Minibinder design against the putative sulfur carrier protein NMB0681

The target is the putative sulfur carrier protein NMB0681 from Neisseria meningitidis serogroup B.

Target sequence: MNSETLDVTGLKCPLPILRAKKALAQMQQGDVLTVLATDGGAPGDFEAFCRQTGHVLLDASEQDGVFTLVVQHK

Starting binder sequence: SEEFLRTLFRKVEAQIERMERVGDPPALDRLLDAYIQFIETGYLLGEVVRDAARRGEASPSVLREYRRVFRRWRRALRRLYRVVLRAMQ

Folding the sequences together gives this model.
Amino acid sequence: MNSETLDVTGLKCPLPILRAKKALAQMQQGDVLTVLATDGGAPGDFEAFCRQTGHVLLDASEQDGVFTLVVQHK
Amino acid sequence: SEEFLRTLFRKVEAQIERMERVGDPPALDRLLDAYIQFIETGYLLGEVVRDAARRGEASPSVLREYRRVFRRWRRALRRLYRVVLRAMQ
């Protein structure tokens, strides 16, 4: 299992999802991508993304305007 | 999945609509940032769709929708470029 962090702070919809999709395409089943985002829509977008693709949203938290979205590759 | 691709197309179209509404520019640094992000959207959308097509996960109707969205994005990008040029004068 590999772990990788993707910083998409400052980026607006749809770039956080596009970059996350690209990053996950280079990863293996069970690997974890931690996404840092500031777009207010990011938590909902990532919930829908994971539901629609089969990836697992392990955690979604916020501190000081930064969302941390933990995605496990299907 | 085709569901993801169609959701992605709707999100890109929302960004296109926001960019089409850019008229009198905001501060130049924010305009340039938005412009750069819009360019990247088109590049990454194409990568995602091409990857899906290689995997047999993009039906002809999804590919037609992609081409329509891409043409709209390209037209909006050309317009946004003119707004950027005006802001730099």

All structures and binding effects described here come from calculation, not from experiment.

Trial 1 makes the edits Thr7His, Lys11Val and Asp51Gln in the starting binder, the first parent sequence. On helix 1, Thr7 hydrogen-bonds to target Gln52, while Lys11 touches target Cys13 and forms a salt bridge with target Asp45. Asp51, on helix 2, grazes target Lys21. Predicted affinity is about the same, and the parent sequence is kept. The variant cannot be placed reliably on the target, so its contacts offer no explanation.

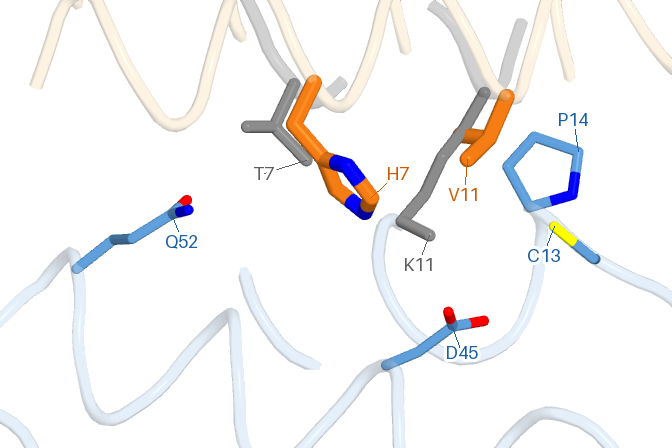
Binder edits Lys11Val and Thr7His with target Cys13, Pro14, Asp45 and Gln52, showing old side chains in gray, new ones in orange and target residues in blue. Throughout, dashed lines are the polar contacts of just the one model drawn; the description keeps to bonds found in a majority of the models.

Trial 2 combines Phe4Trp, Gln37Leu and Leu45Glu. Phe4, on helix 1, rests against target Ile17, Lys21, Phe49 and Thr53. On helix 2, Gln37 hydrogen-bonds to the backbone of target Gly10 and Lys12, and Leu45 just reaches target Leu18. The calculation disfavors the set. The new binding geometry is uncertain, but a leucine side chain cannot make glutamine's hydrogen bonds, which is one possible cause.

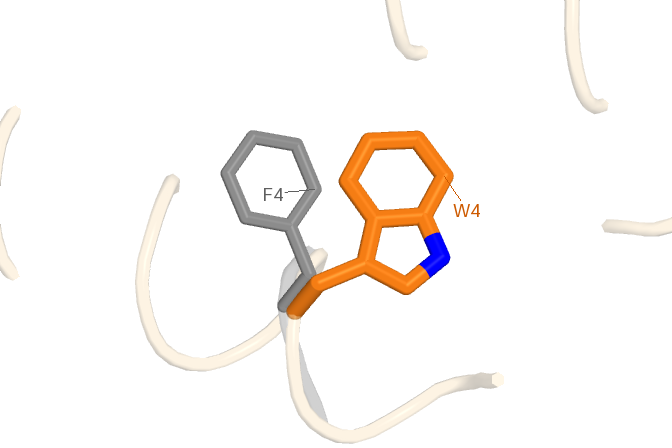
Binder edit Phe4Trp, with the old binder laid onto the new pose.

Trial 3 introduces Arg18Ile on helix 1, with Leu44Val and Glu47Tyr on helix 2. Binder Arg18 hydrogen-bonds to the backbone of target Cys13, Leu44 touches target Leu18, and Glu47 pairs with target Lys22. Together the edits are expected to reduce affinity. No dependable model of the complex emerges. Giving up a hydrogen bond and a salt bridge while shortening a nonpolar side chain may be responsible, though the effects cannot be separated.

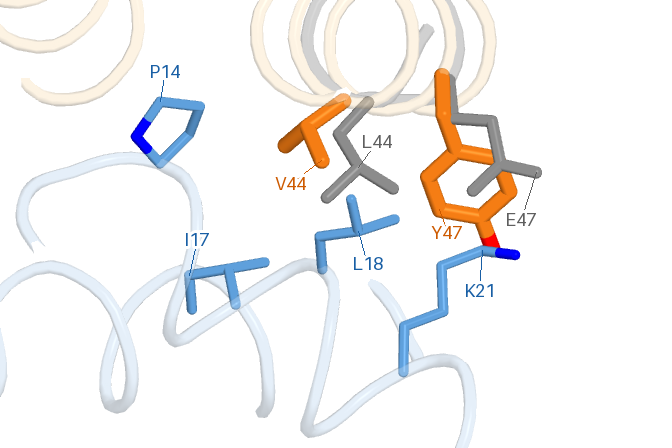
Binder edits Leu44Val and Glu47Tyr near target Pro14, Ile17, Leu18 and Lys21, with the old binder overlaid on the new pose.

Trial 4 makes the edit Ile39Val at a helix 2 position with no steady target contact. The calculation is indifferent to it, and the parent sequence stays. Val39 has no steady contact either. Elsewhere, binder Glu3 gains a salt bridge with target Arg51, binder Arg55 approaches the like charge of target Lys21, and binder Val12 leaves target Pro14. These shifts may offset one another.

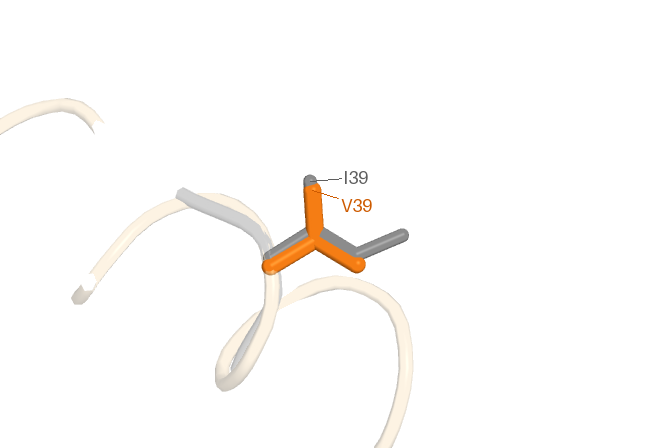
Binder edit Ile39Val in close-up.

Trial 5 tests Lys11Tyr, replacing the lysine that meets target Cys13 and Asp45. This edit is disfavored by the calculation. Where the tyrosine would lie is unclear. Lost charge alone is a doubtful explanation, since the set containing Val11 is tolerated, so the rigid ring may simply fit poorly here.

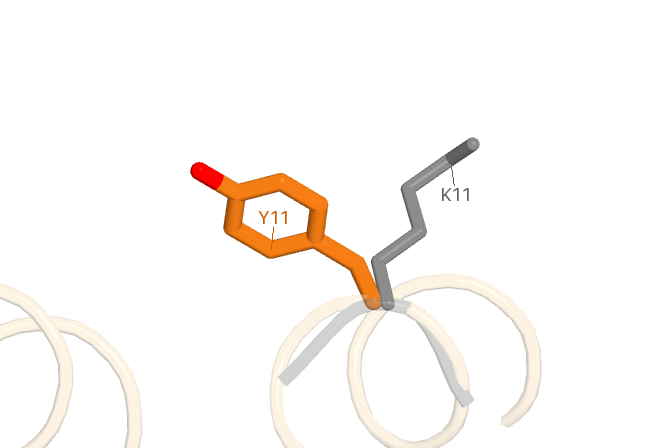
Binder edit Lys11Tyr, with the old binder superimposed on the new pose.

Trial 6 brings together Phe4Tyr, Leu8Val and Gln37Leu. Phe4 occupies the patch around target Phe49, Leu8 on helix 1 touches target Leu18, and Gln37 bonds to the target's loop backbone. The combination is expected to reduce affinity, and it yields no trustworthy placement. Both disfavored sets containing Gln37Leu also alter binder Phe4, so neither position can be singled out.

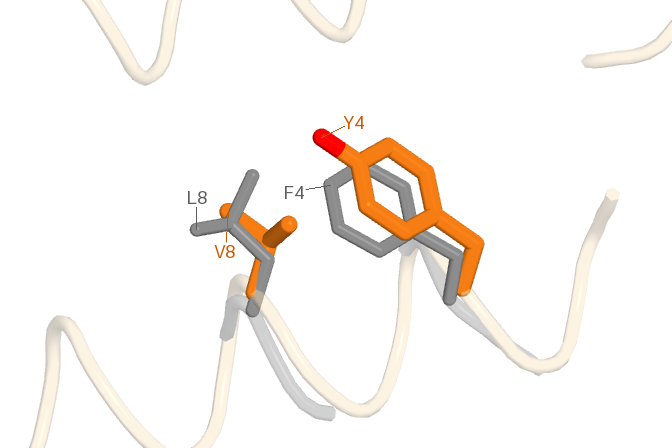
Binder edits Phe4Tyr and Leu8Val, with the old binder laid onto the new pose.

Trial 7 applies Glu3Arg, Lys11Met and Val48Ile, still to the starting sequence. Glu3, on helix 1, touches target Gln52, Lys11 pairs with target Asp45, and Val48, on helix 2, lies against target Lys21. The calculation strongly favors this set, and it becomes the parent sequence. Arg3 stays on target Gln52. Met11 trades the salt bridge for packing across target Cys13, Pro14, Ile17 and Asp45. Ile48 reaches target Leu18 as well as Lys21, and binder Thr41 also picks up target Leu18, although binder Val12 loses target Pro14. Broader nonpolar packing is the likely benefit.

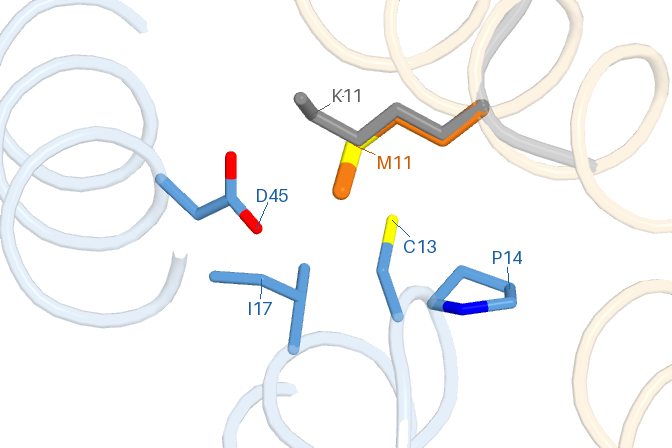
Binder edit Lys11Met with target Cys13, Pro14, Ile17 and Asp45.

Trial 8 makes the single reversal Ile48Val, shortening the side chain that spans target Leu18 and Lys21. It is expected to reduce affinity greatly. Val48 retains only target Lys21, binder Thr41 loses target Leu18, and binder Glu47 loses its salt bridge with target Lys22. This isolates Ile48 as important in this parent sequence, probably because its extra carbon helps seat helix 2 against target Leu18.

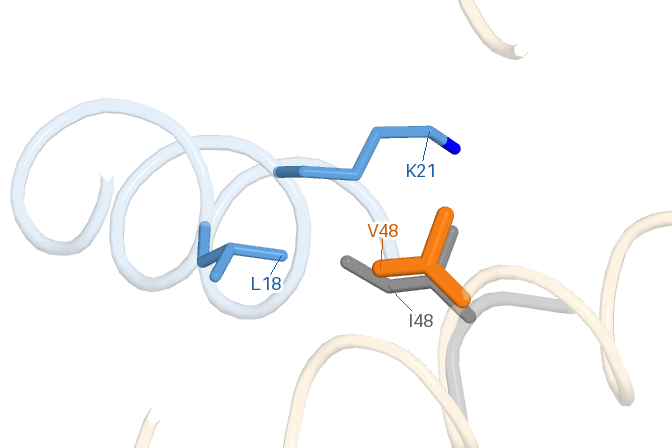
Binder edit Ile48Val with target Leu18 and Lys21.

Trial 9 tests Phe4Val, removing the ring that contacts target Ile17, Lys21, Phe49 and Thr53. The calculation disfavors the edit. Val4 touches target Lys21, Gln52 and Thr53 but no longer reaches Ile17 or Phe49. Valine appears too short to cover the most hydrophobic part of this patch.

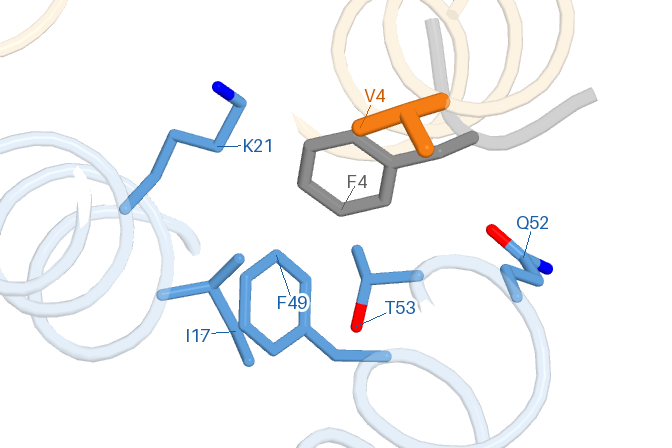
Binder edit Phe4Val with target Ile17, Lys21, Phe49, Gln52 and Thr53.

Trial 10 reverses a charge with Glu17Arg, at a helix 1 position lacking steady contact with the target. A large reduction in affinity is expected. Arg17 makes no steady contact either, but binder Gln37 loses its hydrogen bond to target Lys12, and binder Thr41 leaves target Leu18. An indirect electrostatic effect is possible, though the contacts do not explain the size of the change.

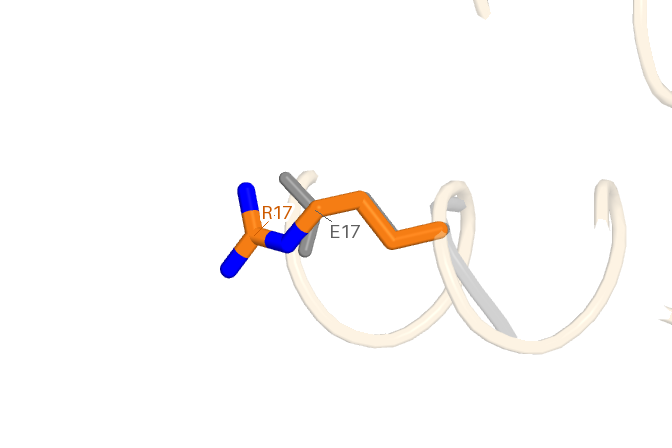
Binder edit Glu17Arg in close-up.

Trial 11 combines Arg3Glu, Thr7Trp and Ala76Ser. Arg3 and Thr7 both touch target Gln52, the threonine with a hydrogen bond, while Ala76 on helix 3 has no steady target contact. The set is slightly favored by the calculation and is carried forward. Trp7 spreads over target Ile17, Ala48, Phe49 and Gln52, Glu3 only brushes target Gln52, and Ser76 stays off the interface. Binder Asp51 gains a salt bridge with target Lys22, while binder Phe4 and Met11 give up target Ile17 and Cys13, respectively. The indole plausibly buries more nonpolar surface, but its contribution is not isolated.

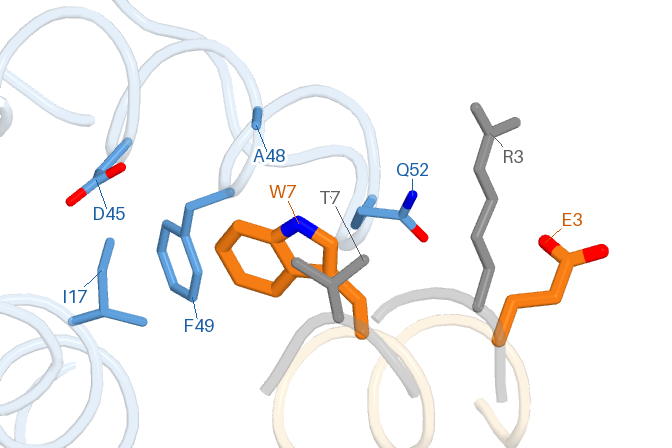
Binder edits Thr7Trp and Arg3Glu with target Ile17, Asp45, Ala48, Phe49 and Gln52.

Trial 12 introduces Trp7Ile, Ile48Met and Asp51Tyr. In the parent sequence, Trp7 covers the patch around target Phe49, Ile48 contacts target Leu18, Lys21 and Lys22, and Asp51 pairs with target Lys22. The calculation strongly disfavors these edits. With no reliable bound structure, the cause is open: both hydrophobic contacts are reshaped and a salt bridge is removed at once.

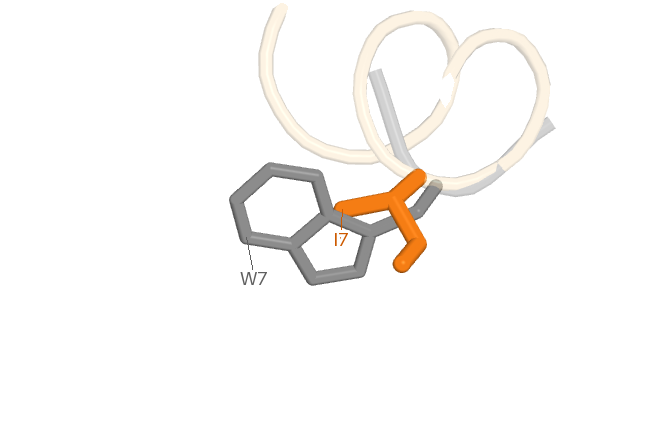
Binder edit Trp7Ile, with the old binder overlaid on the new pose.

Trial 13 applies Trp7Thr, Pro25Ser and Ile48Val. Trp7 and Ile48 hold the contacts just described, and Pro25 lies in a binder loop with no steady partner on the target. Expected affinity is essentially unchanged, so the parent sequence is retained. The binder, however, is modelled in a different pose, where Thr7 and Val48 lack steady contacts and Ser25 hydrogen-bonds to the backbone of target Ala25. The result therefore says little about what these positions need in the original arrangement.

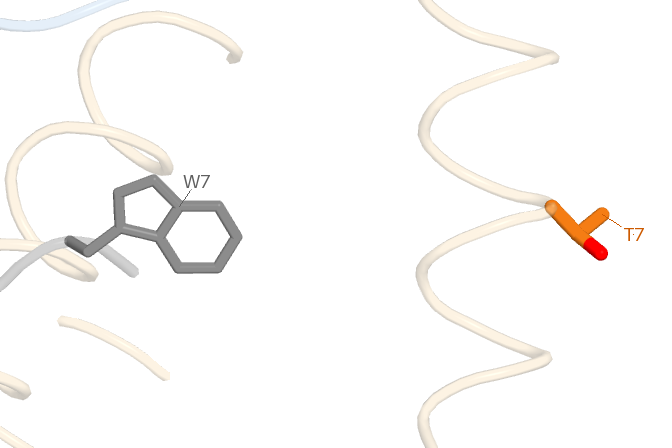
Binder edit Trp7Thr, with the old binder superimposed on the new pose.

Trial 14 makes the edit Ala27Ser at a loop position with no steady target contact. It is expected to enhance affinity slightly and joins the parent sequence. Ser27 also stays off the interface, so the contacts do not account for the gain.

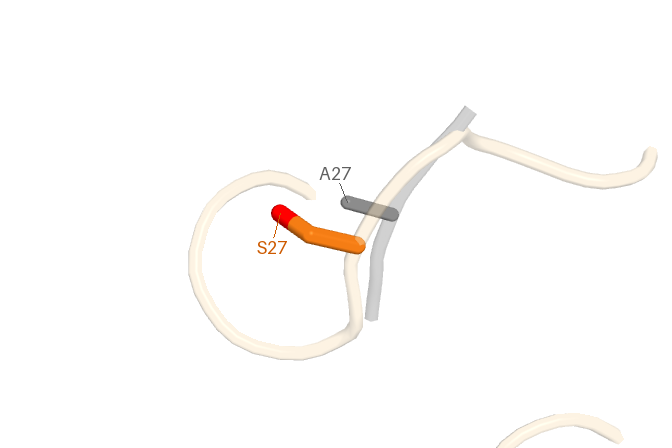
Binder edit Ala27Ser in close-up.

Trial 15 tests Met11Lys, replacing the methionine that lies along target Pro14, Ile17 and Asp45. The calculation has no clear preference, and Met11 stays. Lys11 restores the salt bridge with target Asp45 in place of that packing, and binder Leu44 loses target Arg19. The two interactions at position 11 seem roughly interchangeable here, which suggests that methionine is not the main source of the predicted gain in trial 7.

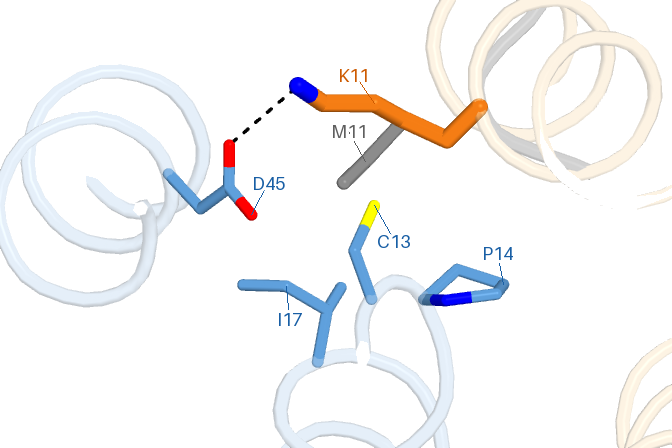
Binder edit Met11Lys with target Cys13, Pro14, Ile17 and Asp45.

The best design is the one from trial 14, carrying Thr7Trp, Lys11Met, Ala27Ser, Val48Ile and Ala76Ser. The calculation strongly favors it over the start, and its interface is predicted with confidence.

Final binder sequence: SEEFLRWLFRMVEAQIERMERVGDPPSLDRLLDAYIQFIETGYLLGEIVRDAARRGEASPSVLREYRRVFRRWRRSLRRLYRVVLRAMQ

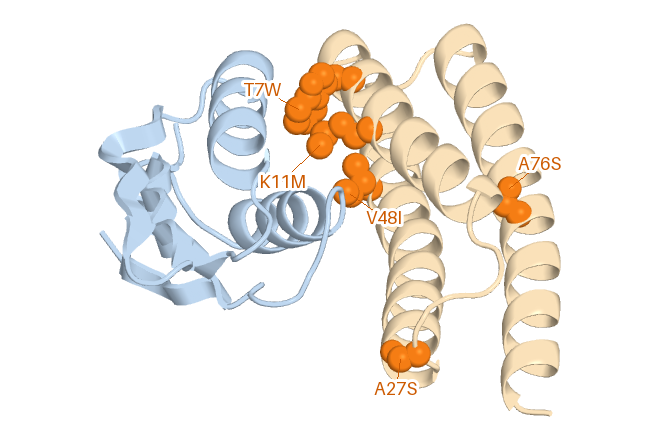
The whole final complex, with the target in pale blue, the binder in pale orange and the side chains that differ from the start as orange spheres.

Against this target, the predictions favor a binder that covers neighboring hydrophobic patches with two helices. On helix 1, large aromatic side chains, Phe4 and Trp7, cover the surface around target Ile17, Phe49 and Gln52. Position 11 accepts either methionine for packing or lysine for pairing with target Asp45. On helix 2, Ile48 has the clearest individual support, and it joins binder Leu8, Thr41 and Leu44 around target Leu18.

The favored design also keeps its polar contacts, though none of these is tested alone: binder Arg18 and Gln37 hydrogen-bond to the target's loop backbone, and binder Glu40 and Glu47 pair with target Arg19 and Lys22, respectively. In this binding pose, the predictions argue against valine at binder position 4 or 48, tyrosine at 11, arginine in place of Glu17, and combined edits that remove those polar contacts.